The surface this binder covers on a TlyA family RNA methyltransferase from Bacillota is made largely of loops, with a few stretches of helix and strand. It mixes exposed hydrophobic side chains with serines, glycines and charges of both signs.

Target sequence: MRADKFFAEKFNSRTKAAEAIEKGLILVNGKTIKPKDDIKETDEVLFIEPKQQFVSNGGYKLARAIEVFDISCKEKIFVDLGASTGGFTDCLLQNGAKKVYAVDVGESLLHDSLLQNTKIVQMNNTNARYLTKNDFNDAIDGVVTDVSFISLRLIFPTIKNILKDNGEAVVLVKPQFECENKNIGKSGIVHPSAHAKIVKKVLGYATENGLYPLGITNAPIRKGKNVEYVLWLKPNYQDAASVSYIVNEVKNIVSNEITEKNTKENSLGGNNDENRGTWQ

The starting design, an 89-residue minibinder with three helices: HHDDDEEELAEEIARNLRHQIRQLENDDDDDDEQAAARRLLAAYLRAAVRRYQSTGDVQQFFRDVRRAMDLFDDDDDGELRQFLLALEQ

Predicted structure:
Amino acid sequence: MRADKFFAEKFNSRTKAAEAIEKGLILVNGKTIKPKDDIKETDEVLFIEPKQQFVSNGGYKLARAIEVFDISCKEKIFVDLGASTGGFTDCLLQNGAKKVYAVDVGESLLHDSLLQNTKIVQMNNTNARYLTKNDFNDAIDGVVTDVSFISLRLIFPTIKNILKDNGEAVVLVKPQFECENKNIGKSGIVHPSAHAKIVKKVLGYATENGLYPLGITNAPIRKGKNVEYVLWLKPNYQDAASVSYIVNEVKNIVSNEITEKNTKENSLGGNNDENRGTWQ
Amino acid sequence: HHDDDEEELAEEIARNLRHQIRQLENDDDDDDEQAAARRLLAAYLRAAVRRYQSTGDVQQFFRDVRRAMDLFDDDDDGELRQFLLALEQ
């Protein structure tokens, strides 16, 4: 029997079975298969659990924060400020969020796979800077945001205005949008030595707006791109981490990145270019 | 009120992007894979700035730039190239 037909009942449709087969989620006699392959009842079948996948790499950044900080999303209501394609929204929903308000300044850019999800309330053509609690039909347990250009300084008042008193926020710190131009080096990479100072400045903006840190981590590190930080905040200072703790975590991340980079370059035996001349 | 604040922000971002664009176009010793992606991002950002300067449309500018960064972050060079062509029309 064709594999897609053979597995149709397991996956509730022939189309869904074909998708699972093409993704390599079904092994037959230890090998991946195609939808047209002949499957026998005597064949050995293994179902592979899919890796968690998000509509954009933004989802993996928030997923790391959820894991590192042990954040509970289950049955909570979130606002995604600047949802764009919906990476953060997707991540929250896959982690059990009850509802997500996806705020976008323009028309929807949400990935097609999210458009039919009834747990998403789209707030399109909405300038986030003017939002308050009265714009939502729910108390907001959490705010997540990935704002690429705008300094977090301009968004923190909104986050404070919409969060409930015991809520939390997770924000992306992108060094290239928070630093002075002199710290942006070749290829658009912010010098890692500047990261701790940049984060300290962002923490100053947060505390001025009544948002206090609980922790910081790096987003997944990717070759040729700026290291980004994920900052965990709450709207009151009780049990908040100190600024020095957060700054030291950034310094540790930078130190580990520099050490790994130097080890990799040394192990590759990096050799002469014309600009360095000849060794001797 | 707040519209004026957003215009000032857009102007500041446009000025700061010109420096970032020049740094992205830096062709120092990077491999072809990374250099091509950075040149596409720089080209898109230049087109977004030019469109903003022509239209004054602050909200479209913020969306254009966010879209460019998302596509770059996703390593989607093909879609980035296609959106660059559409934006330049």

Every structure here, and every gain, loss or tie, is computed rather than measured. Each variant is built on and compared with the template, the best design so far.

## Variant 1: E6Y, Q20E, N26I

In the binder's first helix, Glu6 hydrogen-bonds to the target's Asn127, while Gln20 bonds to the backbone of target Gln176 and rests on Ile184. Binder Asn26 only grazes the target.

Predicted affinity falls sharply, leaving no reliable binding geometry. One possible cause is that glutamate, unlike glutamine, cannot donate a hydrogen bond to a backbone carbonyl.

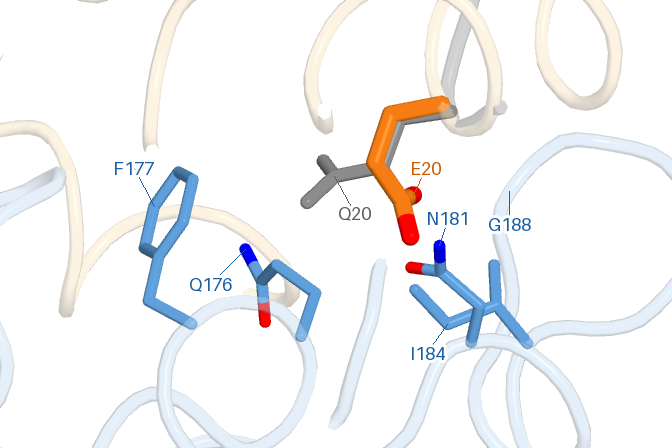
Q20E, overlaid on the earlier pose near target Gln176 and Ile184, with the old side chain gray, the new one orange and target residues blue. Only one of the repeated predictions is pictured each time, with dashes for its possible hydrogen bonds; a bond that most other predictions lack is treated as absent in the text.

## Variant 2: L9A, R66S

The binder's Leu9 lies against target Ile150 and Leu154. Its Arg66, in the third helix, forms a salt bridge with target Asp146 and also contacts Gly82 and Ser84.

Predicted affinity falls steeply, and the binder's placement becomes uncertain. Shrinking both side chains may leave too little to fill the interface.

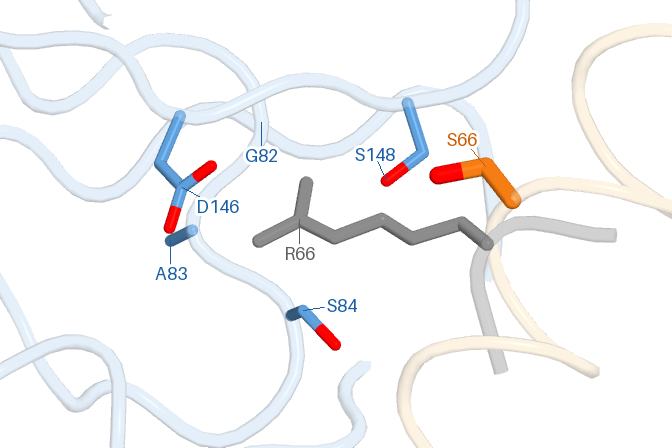
R66S, with target Gly82, Ser84 and Asp146.

## Variant 3: H2K, D73E

Binder His2 leans on the target's Tyr130. Binder Asp73 forms salt bridges with target Lys61 and Arg222, and its backbone hydrogen-bonds to Asn57, Arg222 and Lys225.

The result is a large fall in predicted affinity, with no dependable pose. Glutamate keeps the charge, but its extra carbon may misplace it.

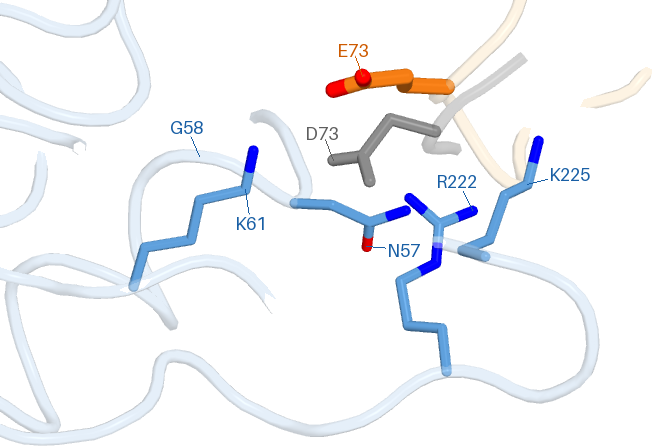
D73E, with target Asn57, Lys61, Arg222 and Lys225.

## Variant 4: E6Q, R38Y, D75A

These mutations replace Glu6, the partner of target Asn127; Arg38, which reaches from the second helix to target Ser187; and Asp75, a loop residue paired with target Arg222 and Lys225.

Predicted affinity falls far, and no convincing complex emerges. Losing Asp75's salt bridges could contribute, as could a rigid ring at position 38.

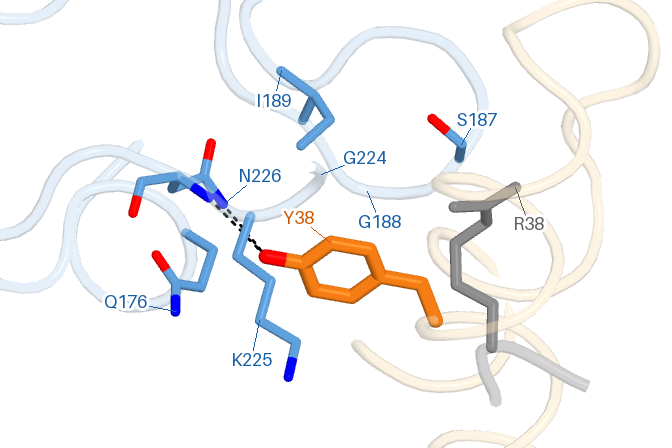
R38Y, with target Ser187, Gly188 and Lys225.

## Variant 5: L24M, D73G

Binder Leu24 just brushes target Ser187 and Gly188, whereas binder Asp73 holds the salt bridges to Lys61 and Arg222.

Predicted affinity falls heavily, without a trustworthy pose. D73G is the likelier culprit, since glycine removes the charge and tends to loosen a helix.

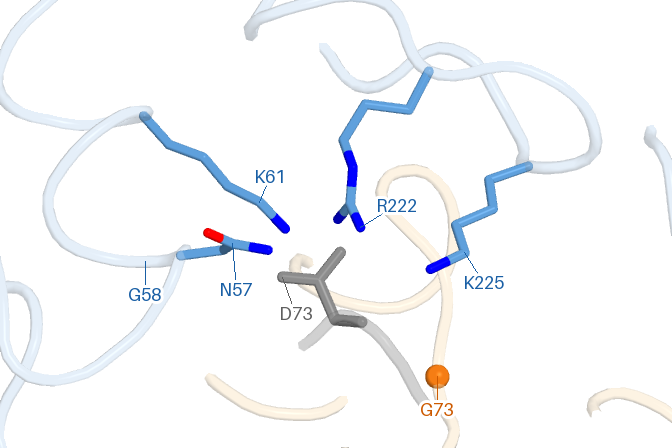
D73G, overlaid on the earlier pose beside target Lys61 and Arg222.

## Variant 6: E6D, Q23K, R66E

Here the binder changes Glu6, bonded to target Asn127, and Arg66, paired with target Asp146. It also changes Gln23, which touches target Gly185 and shares a backbone hydrogen bond with Ser187.

Predicted affinity holds about level, so the starting design remains the template. Asp6 adds contacts with target Arg129 and Tyr130, Lys23 meets Ile184, and Glu66 lies against Phe149. Either these offset the lost Asp146 salt bridge, or that bridge contributes little.

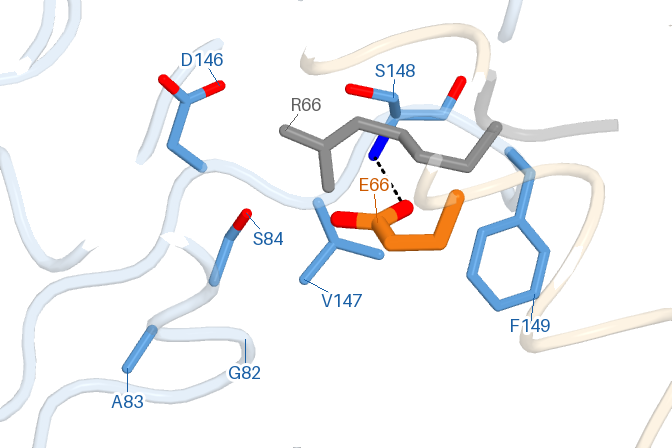
R66E, with target Ser84, Asp146 and Phe149.

## Variant 7: Q23M, R66Q

The binder's Gln23, beside target Gly185 and Ser187, becomes methionine. Its Arg66, paired with target Asp146, becomes glutamine.

Predicted affinity rises, and both mutations enter the template. Met23 covers target Ile184 and Gly185, with backbone bonds to Ser187 and Gly188, while Gln66 settles against Phe149. Methionine plausibly suits the nonpolar patch, and glutamine avoids placing a negative charge near Asp146, but their effects cannot be separated.

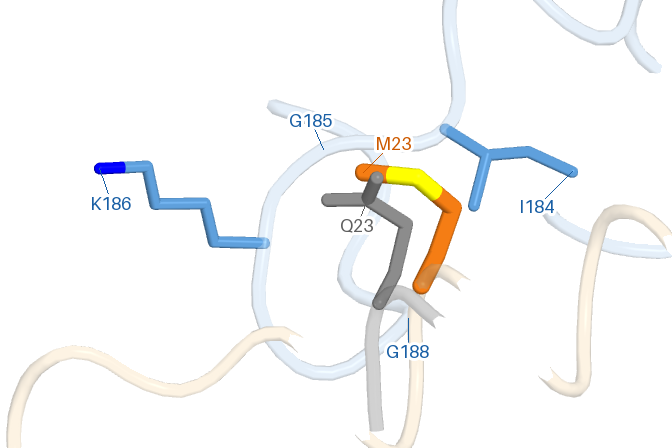
Q23M, with target Ile184, Gly185 and Gly188.

## Variant 8: L24A, Q34E, R38L

Binder Leu24 skims target Ser187 and Gly188, and binder Gln34 skims the loop from Lys223 to Lys225. The binder's Arg38 rests on Ser187.

Predicted affinity falls dramatically, and the pose is unresolved. Such light contacts explain little, though the mutations might disturb the binder's own fold.

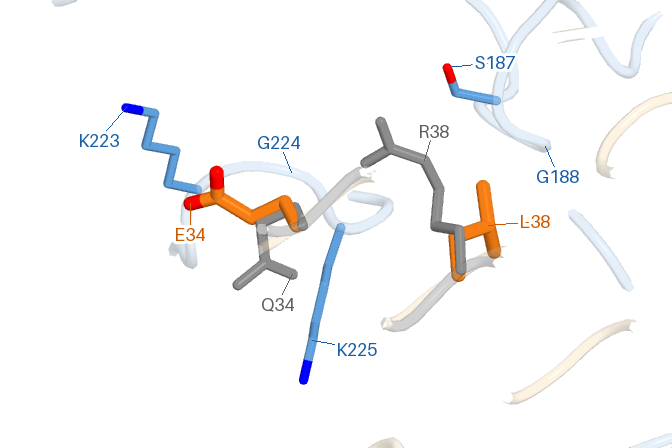
Q34E and R38L, overlaid on the earlier pose near target Ser187 and Lys223 to Lys225.

## Variant 9: D70A, D73E, D74E

Three aspartates in the binder's third helix change together. Asp70 hydrogen-bonds to target Ser84, Asp74 contacts Ser56 and Asn57, and Asp73 pairs with Lys61 and Arg222 while sitting near the acidic Asp146 and Glu228.

A steep fall in predicted affinity follows, with no reliable placement. This crowded polar site may need short side chains.

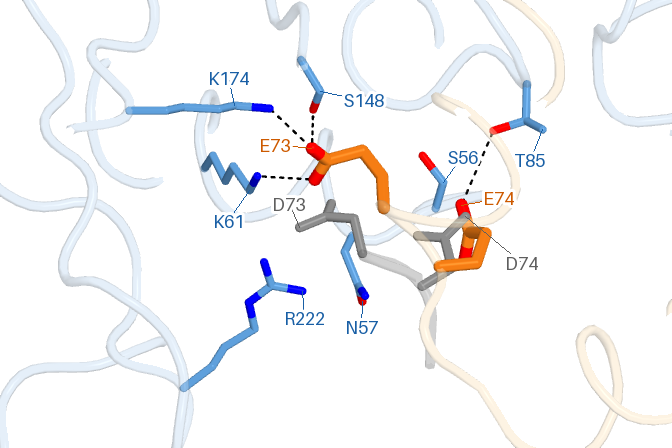
D73E and D74E, with target Ser56, Asn57, Lys61 and Arg222.

## Variant 10: L9F, D28E, R38M

In this template, binder Leu9 touches target Arg129, Asp28 forms a salt bridge with target Lys186, and Arg38 lies against target Ser187.

Predicted affinity falls sharply. Phe9 reaches target Phe149 and Ile150, and Met38 still touches Ser187, but Glu28 finds no lasting partner. The lost salt bridge may outweigh the new hydrophobic contact, though it hardly explains so large a drop.

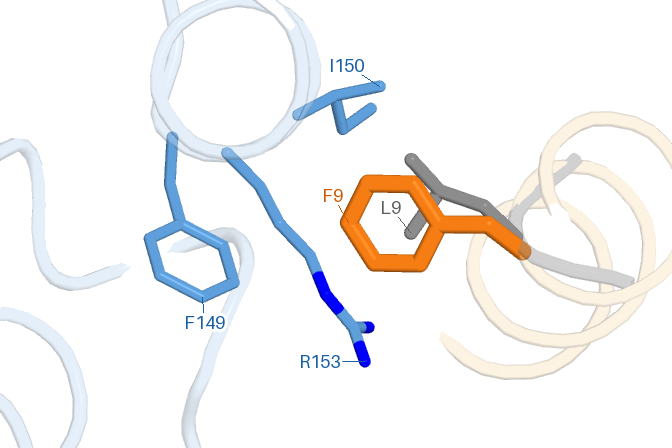
L9F, with the old binder overlaid on the new pose near target Phe149 and Ile150.

## Variant 11: Q20Y, M23F, R63Q

Binder Gln20 contacts target Gln176, Phe177 and Ile184, and binder Met23 covers Ile184 and Gly185. The binder's Arg63 lies along target Val105 and Gly106.

Predicted affinity falls. The binder shifts, bringing Tyr20 against target Phe149, Phe23 against Ile184 and Gly188, and Gln63 against Gly106, Glu107 and Leu109. Hydrogen bonds at positions 20 and 23 disappear, as do Glu6's contacts with target Arg129 and Tyr130. The two rings may be too bulky for the earlier fit.

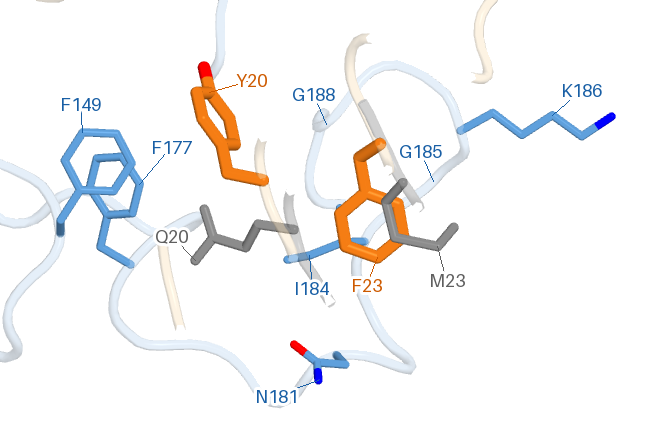
M23F and Q20Y, with target Phe149, Ile184 and Gly188.

## Variant 12: E12D, D73G

The binder's Glu12 makes only glancing contact with target Arg153, while its Asp73 bridges Lys61 and Arg222.

Predicted affinity falls a long way, and no credible pose remains. With the companion mutation again at a marginal contact, suspicion rests on losing Asp73.

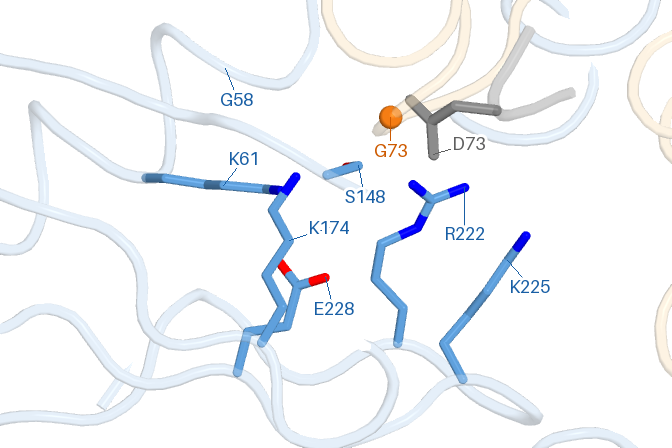
D73G, with target Lys61, Arg222 and Glu228.

## Variant 13: Q34L, R38Q, R63Q

Binder Gln34 sits at the edge of the target loop around Gly224. Binder Arg38 rests on target Ser187, and Arg63 on target Val105 and Gly106.

Predicted affinity is essentially unchanged, and the template stays. Leu34 touches target Gly224, Gln38 hydrogen-bonds to Ser187, and Gln63 bonds to Asp104 and the backbone of Glu107. Glutamine, long and polar, seems an adequate stand-in for both arginines.

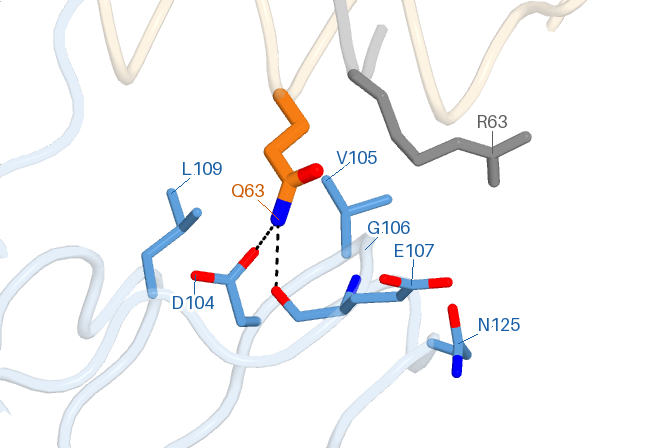
R63Q, with target Asp104, Gly106, Glu107 and Leu109.

## Variant 14: L17A, H19I, D27S

Binder Leu17 has no persistent target contact. His19 touches target Ile184 and bonds to the backbone of Asn181, and binder Asp27 only grazes target Ser187.

Predicted affinity rises, and all three mutations join the template. The binder shifts, with Ala17 against target Phe149, Ile19 against Asn181 and Ser27 hydrogen-bonded to Ser187. Binder Glu12 gains contacts with target Ile150 and Ser151, while Glu6 loses its salt bridge to Arg129. The smaller alanine may let the helix approach Phe149, though no mutation is tested alone.

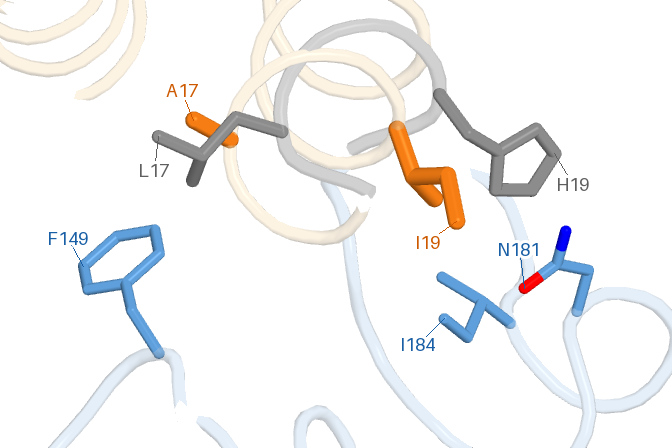
H19I and L17A, with target Phe149, Asn181 and Ile184.

## Variant 15: E6D, F72A, D75L

Binder Glu6 bonds to target Asn127, and binder Phe72 lies against target Lys225. The backbone of binder Asp75 hydrogen-bonds to Arg222 and Lys225.

Predicted affinity falls steeply. Asp6 hardly reaches the target, Ala72 keeps only its backbone bond, and Leu75 loses steady contact. Since E6D also appears in a neutral variant, the weakened hold around Lys225 is the likelier cause.

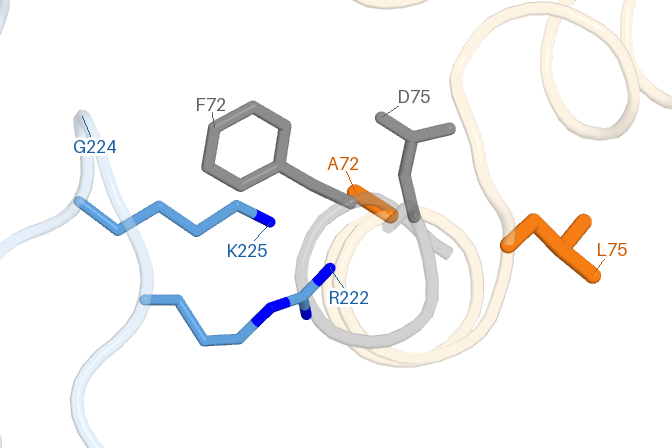
F72A and D75L, with target Arg222, Gly224 and Lys225.

## What this target wants

The best design is variant 14, carrying L17A, H19I, Q23M, D27S and R66Q. Its modelled interface is confident, and its predicted affinity is far above the start's.

Final sequence: HHDDDEEELAEEIARNARIQIRMLENSDDDDDEQAAARRLLAAYLRAAVRRYQSTGDVQQFFRDVQRAMDLFDDDDDGELRQFLLALEQ

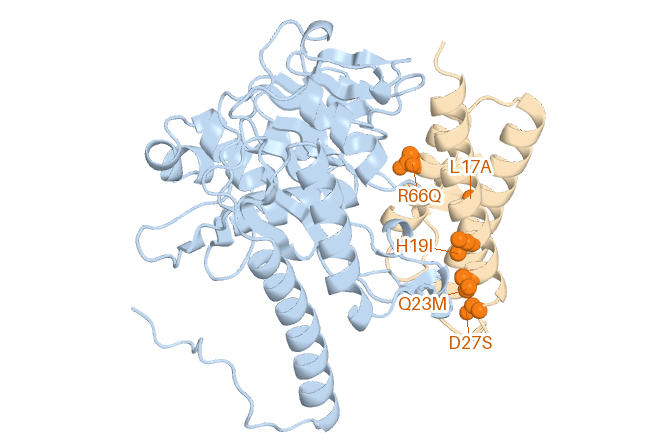
The final complex, with the target pale blue, the binder pale orange and side chains that differ from the start as orange spheres.

The predictions favor short acidic side chains at binder positions 73 to 76, facing target Asn57, Lys61 and Arg222, with Phe72 against Lys225. Every variant replacing Asp73 or Asp75 fares far worse, though always alongside other mutations.

They also favor covering the target's Phe149, Ile150 and Phe177. Binder Leu9, Ala17, Leu45, Phe62, Val65 and Met69 supply nonpolar contact there, joined by the amides Asn16 and Gln20. Neutral Gln66 can replace the original salt bridge, and Ile19, Met23 and Ser27 suit the stretch from target Asn181 to Ser187 as part of their winning combinations. Position 38 does best long and polar, as arginine or glutamine.

The changes to avoid, on this computed evidence, are lengthening or removing Asp73, stripping Phe72 and Asp75, and placing aromatic rings at positions 9, 20 or 23.